Refining a nanobody against an AraC effector-binding domain

A phenylalanine on one of the target's loops sits at the heart of this site, its ring surrounded by nanobody side chains. The target is an AraC effector-binding domain-containing protein from Bacillaceae, possibly just one domain of it. Every structure and binding change here comes from computation, with nothing measured at the bench.

Target sequence: MKTRFETIEEFWVTGYKYVGSTAEIPQIWDKLNATLTTENISVETFYGVCVDFDREGKLHYIAGIQDLAEGSDREKVKIEAGRYIVATVEGGIPGIKPTFQALHERSDIQFRFSPNFEKYIYPVGATEDVIEVWMPIE

Starting nanobody: QVQLQESGGGLVEAGGSLRLSCLGSGLTSILTAMGWFRQAPGKEREFVASIQLKSGSTNYADSVKGRFTISRDNAKNTVYLQMSSLKPEDTAVYYCAGQAAGYGIVWGQGTQVTVSS

In silico complex, binder last:
């Protein structure tokens, strides 16, 4: 598993909120993609933000992008400035959970209390997407 | 599912001491760290202290260093915040927090600490 450290400035992700079982891939991505097509928005980077895990055991998750305009059914979440450990996901979407689990096992990391997230990168001209998981650290 | 439950809050005189407890229940194996935040009326929730569940490494906000100590018991599902030399400025609702990789932040319901002058 490839990992790196990144230090970033704060930014905002705007998109659609999903609340549901951690066993299911959120369907909210179809809604986001339809919005981007309708509004003629082209971006290379998408974010899946793991905001909270509520008392009913449901994940609160936002599928979004930077710079999407706010709307009545859209939600906005801050990605805090600071350090992150970043791991490249292998094996596509099914690899996301194992990658988070591998980061969880690191004993050399001081994790910080801020949303963790998935970053999906589709570079211009690329034939493959890149998926990263980001965990906030000190 | 993971639940965090705080206890030990109350009214205490300035200069006094208080010990908060946070009991984790459910699937606590997904937690990387546990810690404490506090929120005074009209203010944003602020970090107080944390402990890393793999290493035992601790971290503190500057405002509480030397006065507060975070620890955990051998059962690994309970963390404590020992607060000493309390000041009226420490008055807040204290929240236990857990960082869960791939799931986000788990919050407790909060416990009130009131420091009288």

Numbering runs sequentially along each chain and follows no antibody scheme. That ring is the target's Phe113, contacted by the binder's Ala33, Phe37, Ser50, Ala97, Gln99 and Ile105. Each step makes replacements in the reference, meaning the best binder so far.

The first step, T32D/G104L, is expected to hurt badly. In the reference, CDR1's Thr32 rests against the target's His104 and Phe111, while CDR3's Gly104 grazes target residues Cys50, Val51, Asp52 and Asn116. The variant has no reliable placement. A buried charge or crowding by leucine could be responsible.

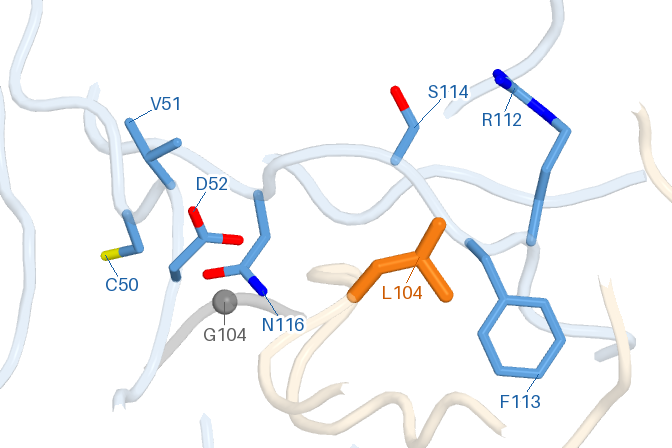
G104L laid onto the earlier design's pose near target Cys50, Val51, Asp52 and Asn116, with the old side chain gray, the new one orange and target residues blue. Only one of the repeated predictions is pictured each time, with dashes for its possible hydrogen bonds; some don't hold up in repeat predictions, and the text doesn't count them.

With I30M/T58I, the modelled interaction is essentially unchanged. CDR1 position 30 trades the target's Phe53 for its Phe100 and Gln101, perhaps an even exchange. CDR2 position 58, which only brushed the target's Gln110, now makes no lasting contact. The reference stays.

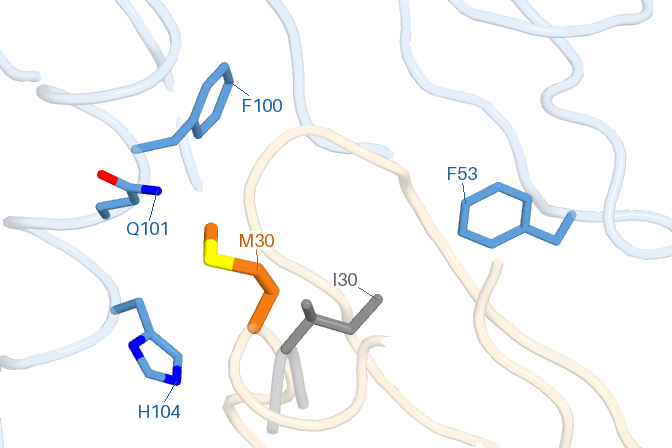
I30M with target Phe53, Phe100, Gln101 and His104.

S29D is expected to help, and becomes the reference. Serine and aspartate at this CDR1 position both hydrogen-bond to the target's His104 through the backbone, so the contacts do not explain the gain.

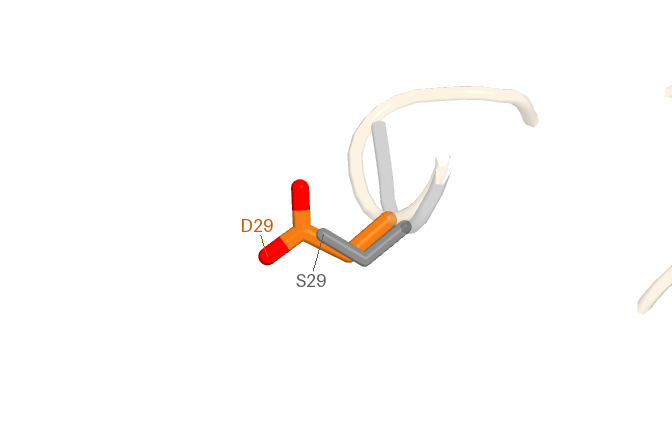
S29D, with no target residue close enough to draw.

The modelled interaction weakens with S55T/I105T, which is dropped. Thr55 in CDR2 makes fuller contact with the target's Ser107. In CDR3, however, Ile105 lay against the target's Phe113 and Ser114 and paired its backbone with Val51 and Phe53, and threonine keeps only the Phe53 pairing. The binder's Gln99 and Ala100 also lose hydrogen bonds to the target's Asn116. A smaller, more polar residue at 105 plausibly covers the ring less well, though its effect is not isolated.

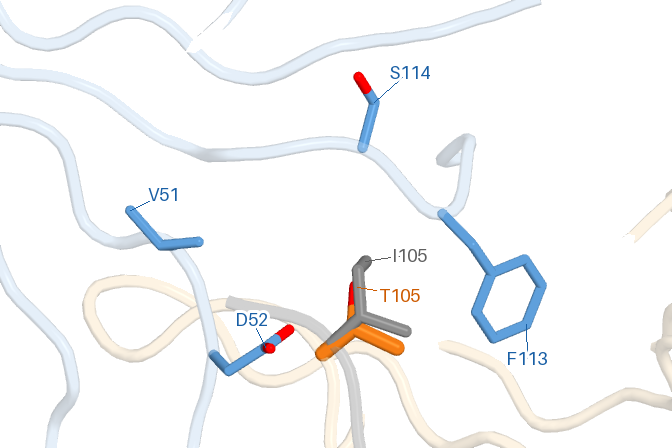
I105T with target Val51, Asp52, Phe113 and Ser114.

I30L/L31R is expected to hurt and is set aside. Position 30 shifts from the target's Phe53 to its Gln101, and the binder's Leu27 takes up the Phe53 contact. Arg31 keeps leucine's backbone hydrogen bond to the target's His104. These contacts offer no clear cause.

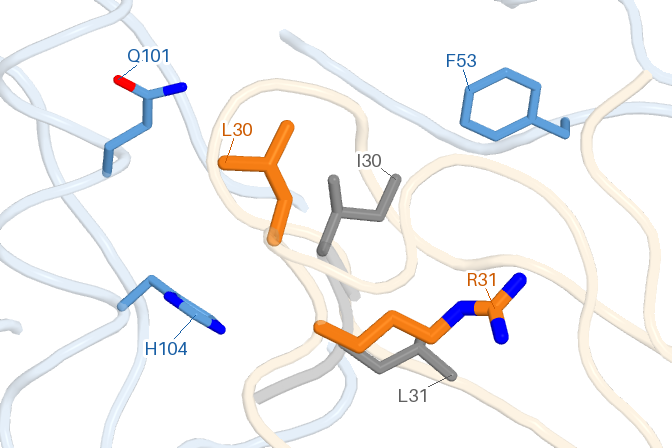
I30L/L31R with target Phe53, Gln101 and His104.

T32W makes the modelled interaction much weaker. Tryptophan keeps threonine's partners on the target, His104 and Phe111, and also reaches its Phe100, Leu103 and Met135. Yet the binder loses hydrogen bonds from Asp29 to the target's His104 and from Gln99 to its Asn116. The large ring probably displaces its neighbours, so touching more of the target need not mean fitting better.

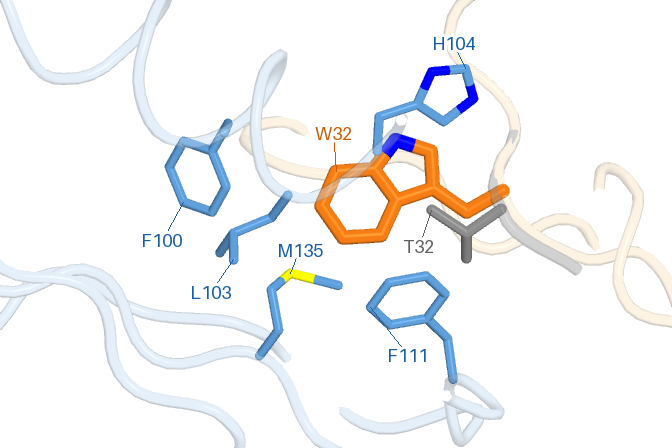
T32W with target Phe100, Leu103, His104, Phe111 and Met135.

T32R is also expected to hurt severely. Threonine's packing against the target's His104 and Phe111 gives way to an uncertain binding mode. Together with tryptophan, this suggests a recess that suits a compact, uncharged side chain.

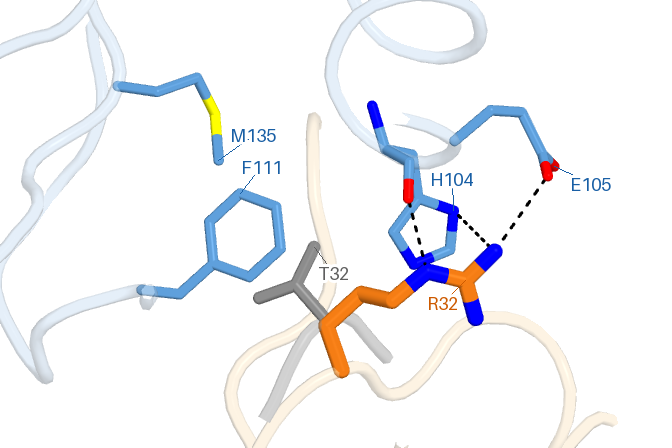
T32R with target His104, Glu105, Phe111 and Met135.

Under Y103D/G104A, the modelled interaction weakens sharply and the nanobody finds no dependable position. CDR3's Tyr103 had covered the target's Phe53 and Leu59, a hydrophobic patch poorly suited to aspartate. Alanine may also crowd the target strand that Gly104 skims, but the two effects cannot be separated.

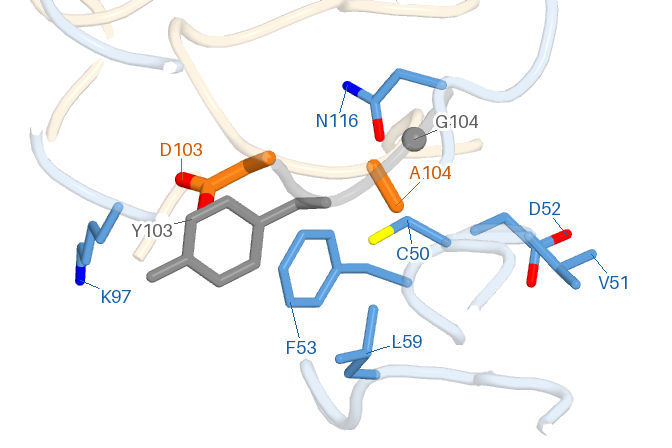
Y103D/G104A with target Cys50, Val51, Asp52, Phe53 and Leu59.

A large loss in predicted binding follows T32F/G102V, and the complex cannot be placed with confidence. Phenylalanine brings bulk to Thr32's spot beside the target's His104 and Phe111. Valine adds a branched side chain where CDR3's Gly102 bonded through its backbone to the target's Asn116. Either could spoil the fit.

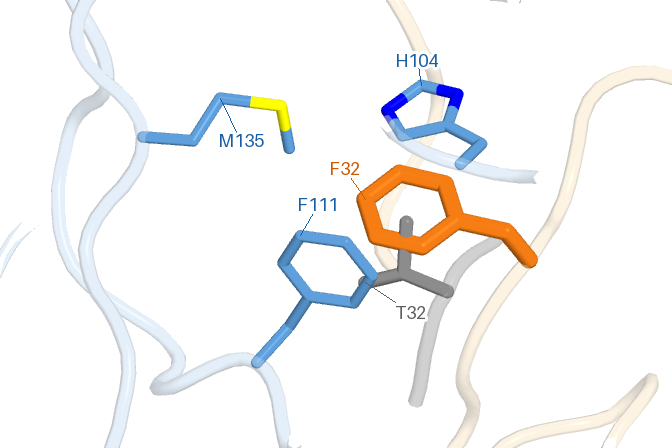
T32F with target His104, Phe111 and Met135.

G98V/G104R is expected to do serious harm. These CDR3 glycines only lightly touch the target, Gly98 at Phe113 and Gly104 around Val51, and the variant's arrangement is unresolved. Light contact need not mean spare room: glycine fits tight spaces and allows backbone angles that other residues resist.

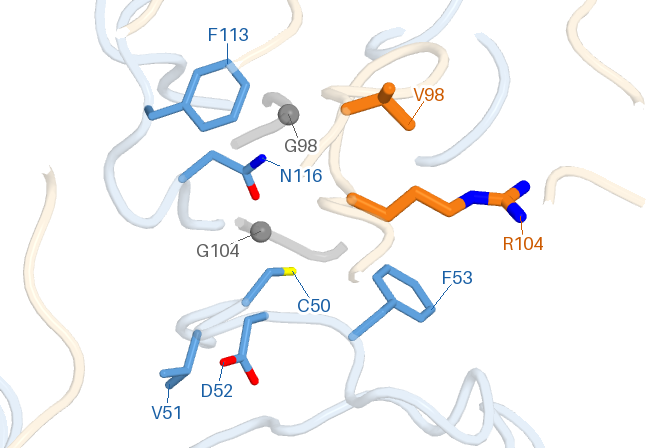
G98V/G104R with target Cys50, Val51, Asp52, Phe53, Phe113 and Asn116.

G102D leaves the modelled interaction far weaker. Glycine's backbone bonded to the target's Asn116, whereas the aspartate variant has no trustworthy pose. Because this replacement comes alone, it implicates position 102 directly, perhaps through limited space or a turn that needs glycine.

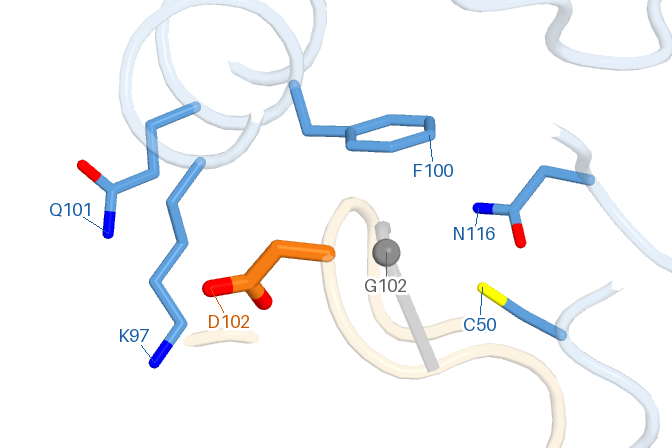
G102D with target Cys50, Lys97, Phe100, Gln101 and Asn116.

With A33L/Y103L, the modelled interaction gets stronger, and this becomes the reference, retaining Asp29. In CDR1, Ala33 touched only the target's Phe113, while leucine also reaches its Phe111 and Arg112, plausibly filling spare space. The binder's Leu103 keeps tyrosine's contacts with the target's Phe53 and Leu59, so an aromatic ring seems unnecessary there. Elsewhere, the binder's Gln3 meets the target's Arg55, Phe47 meets Phe113, and Asn59 hydrogen-bonds to Glu138. The binder's Gln99 and Ala100 lose their bonds to the target's Asn116, which therefore appear dispensable. Neither leucine can be credited alone.

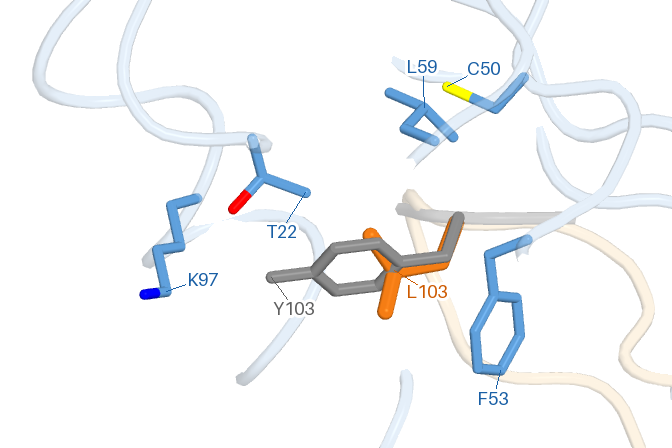
Y103L with target Thr22, Cys50, Phe53, Leu59 and Lys97.

G102K/V106L is expected to hurt greatly, and no reliable complex emerges. The reference has Gly102 bonded to the target's Asn116 and Val106 against its Phe53. Given the aspartate result, losing glycine is the likelier cause, although leucine may contribute.

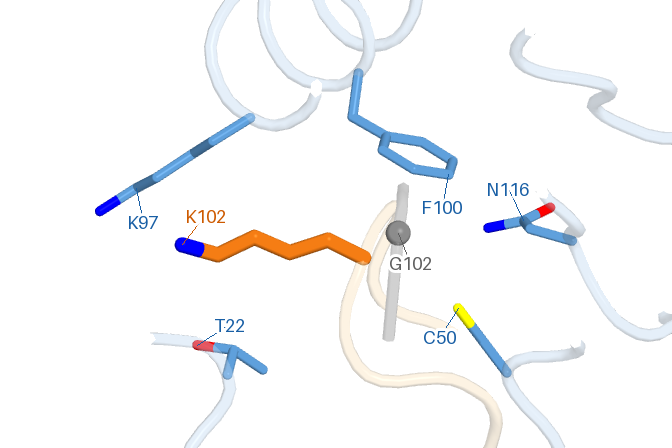
G102K with target Thr22, Cys50, Lys97, Phe100 and Asn116.

The modelled interaction falls off steeply with A101W. CDR3's alanine nestled against the target's Phe100 and Met135. Tryptophan keeps Phe100 but leaves Met135 for Lys97, Gln101 and His104. The binder's Trp107 gains a hydrogen bond to the target's Asp52, but Lys54 loses the target's His104 and Ser107, and Gln3 loses its Arg55. The ring seems too big for alanine's niche and may shift the whole nanobody.

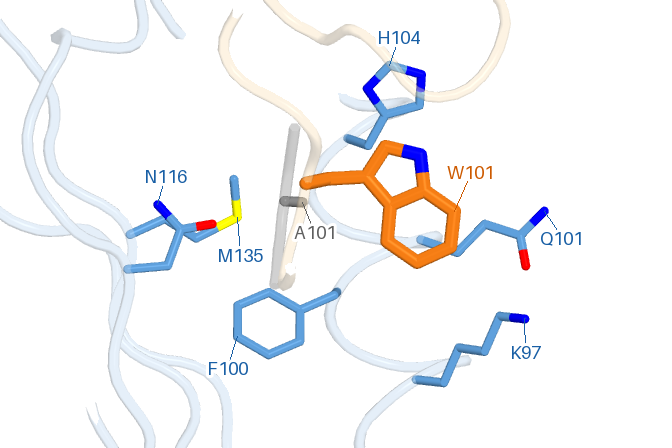
A101W with target Lys97, Phe100, Gln101, His104, Asn116 and Met135.

A97F/G104Q is expected to hurt heavily, leaving the binding mode uncertain. Phenylalanine may overfill the space where CDR3's Ala97 meets the target's Phe113, and glutamine may crowd the target strand from Cys50 to Phe53 that Gly104 grazes. The reference stands.

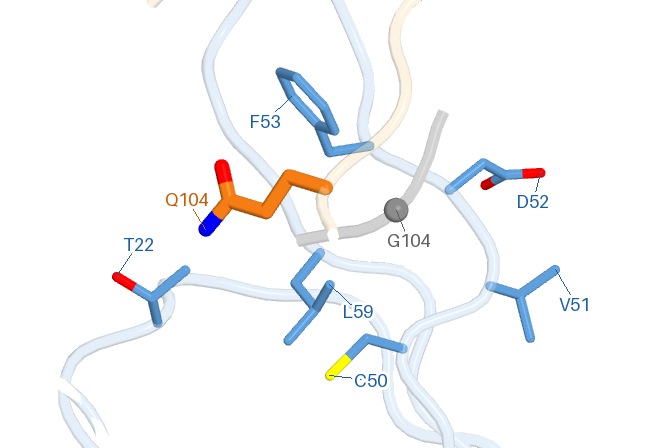
G104Q laid onto the earlier design's pose near target Cys50, Val51, Asp52, Phe53 and Leu59.

The best design overall carries S29D/A33L/Y103L. It has a confidently modelled interface and is predicted to bind much more strongly than the starting nanobody.

Final nanobody: QVQLQESGGGLVEAGGSLRLSCLGSGLTDILTLMGWFRQAPGKEREFVASIQLKSGSTNYADSVKGRFTISRDNAKNTVYLQMSSLKPEDTAVYYCAGQAAGLGIVWGQGTQVTVSS

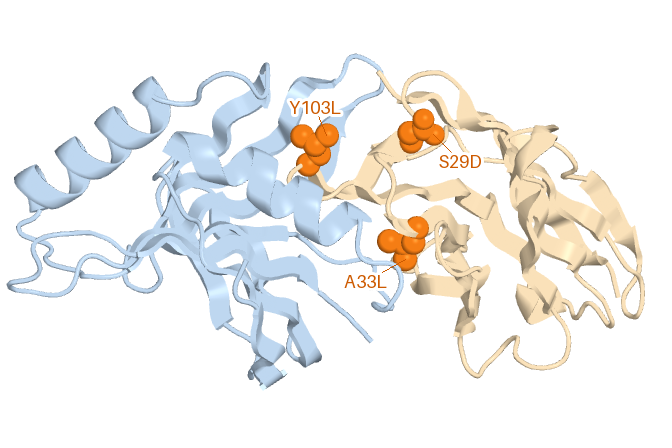
The final complex, with the target pale blue, the binder pale orange and side chains that differ from the start as orange spheres.

For this target, the predictions favor a largely hydrophobic enclosure of its Phe113, built from the binder's Leu33, Phe37, Phe47, Ser50, Ala97, Gln99 and Ile105. They also favor nonpolar cover for the target's Phe53 from the binder's Leu103 and Val106, with Ile105 pairing its backbone to that strand. Among polar residues, the preferred binder has aspartate at 29. It keeps Lys54 in a salt bridge with the target's Glu105, and Gln52 and Gln99 bonded to the backbone around the central ring, though those three were never varied.

The predictions disfavor bulk or charge at binder position 32 and a large ring at 101, where threonine and alanine fit well. They favor keeping glycine at 102, and probably at 98 and 104, although those two were only replaced alongside other residues. Extra size appears worthwhile only where there is room for it without disturbing neighbouring contacts.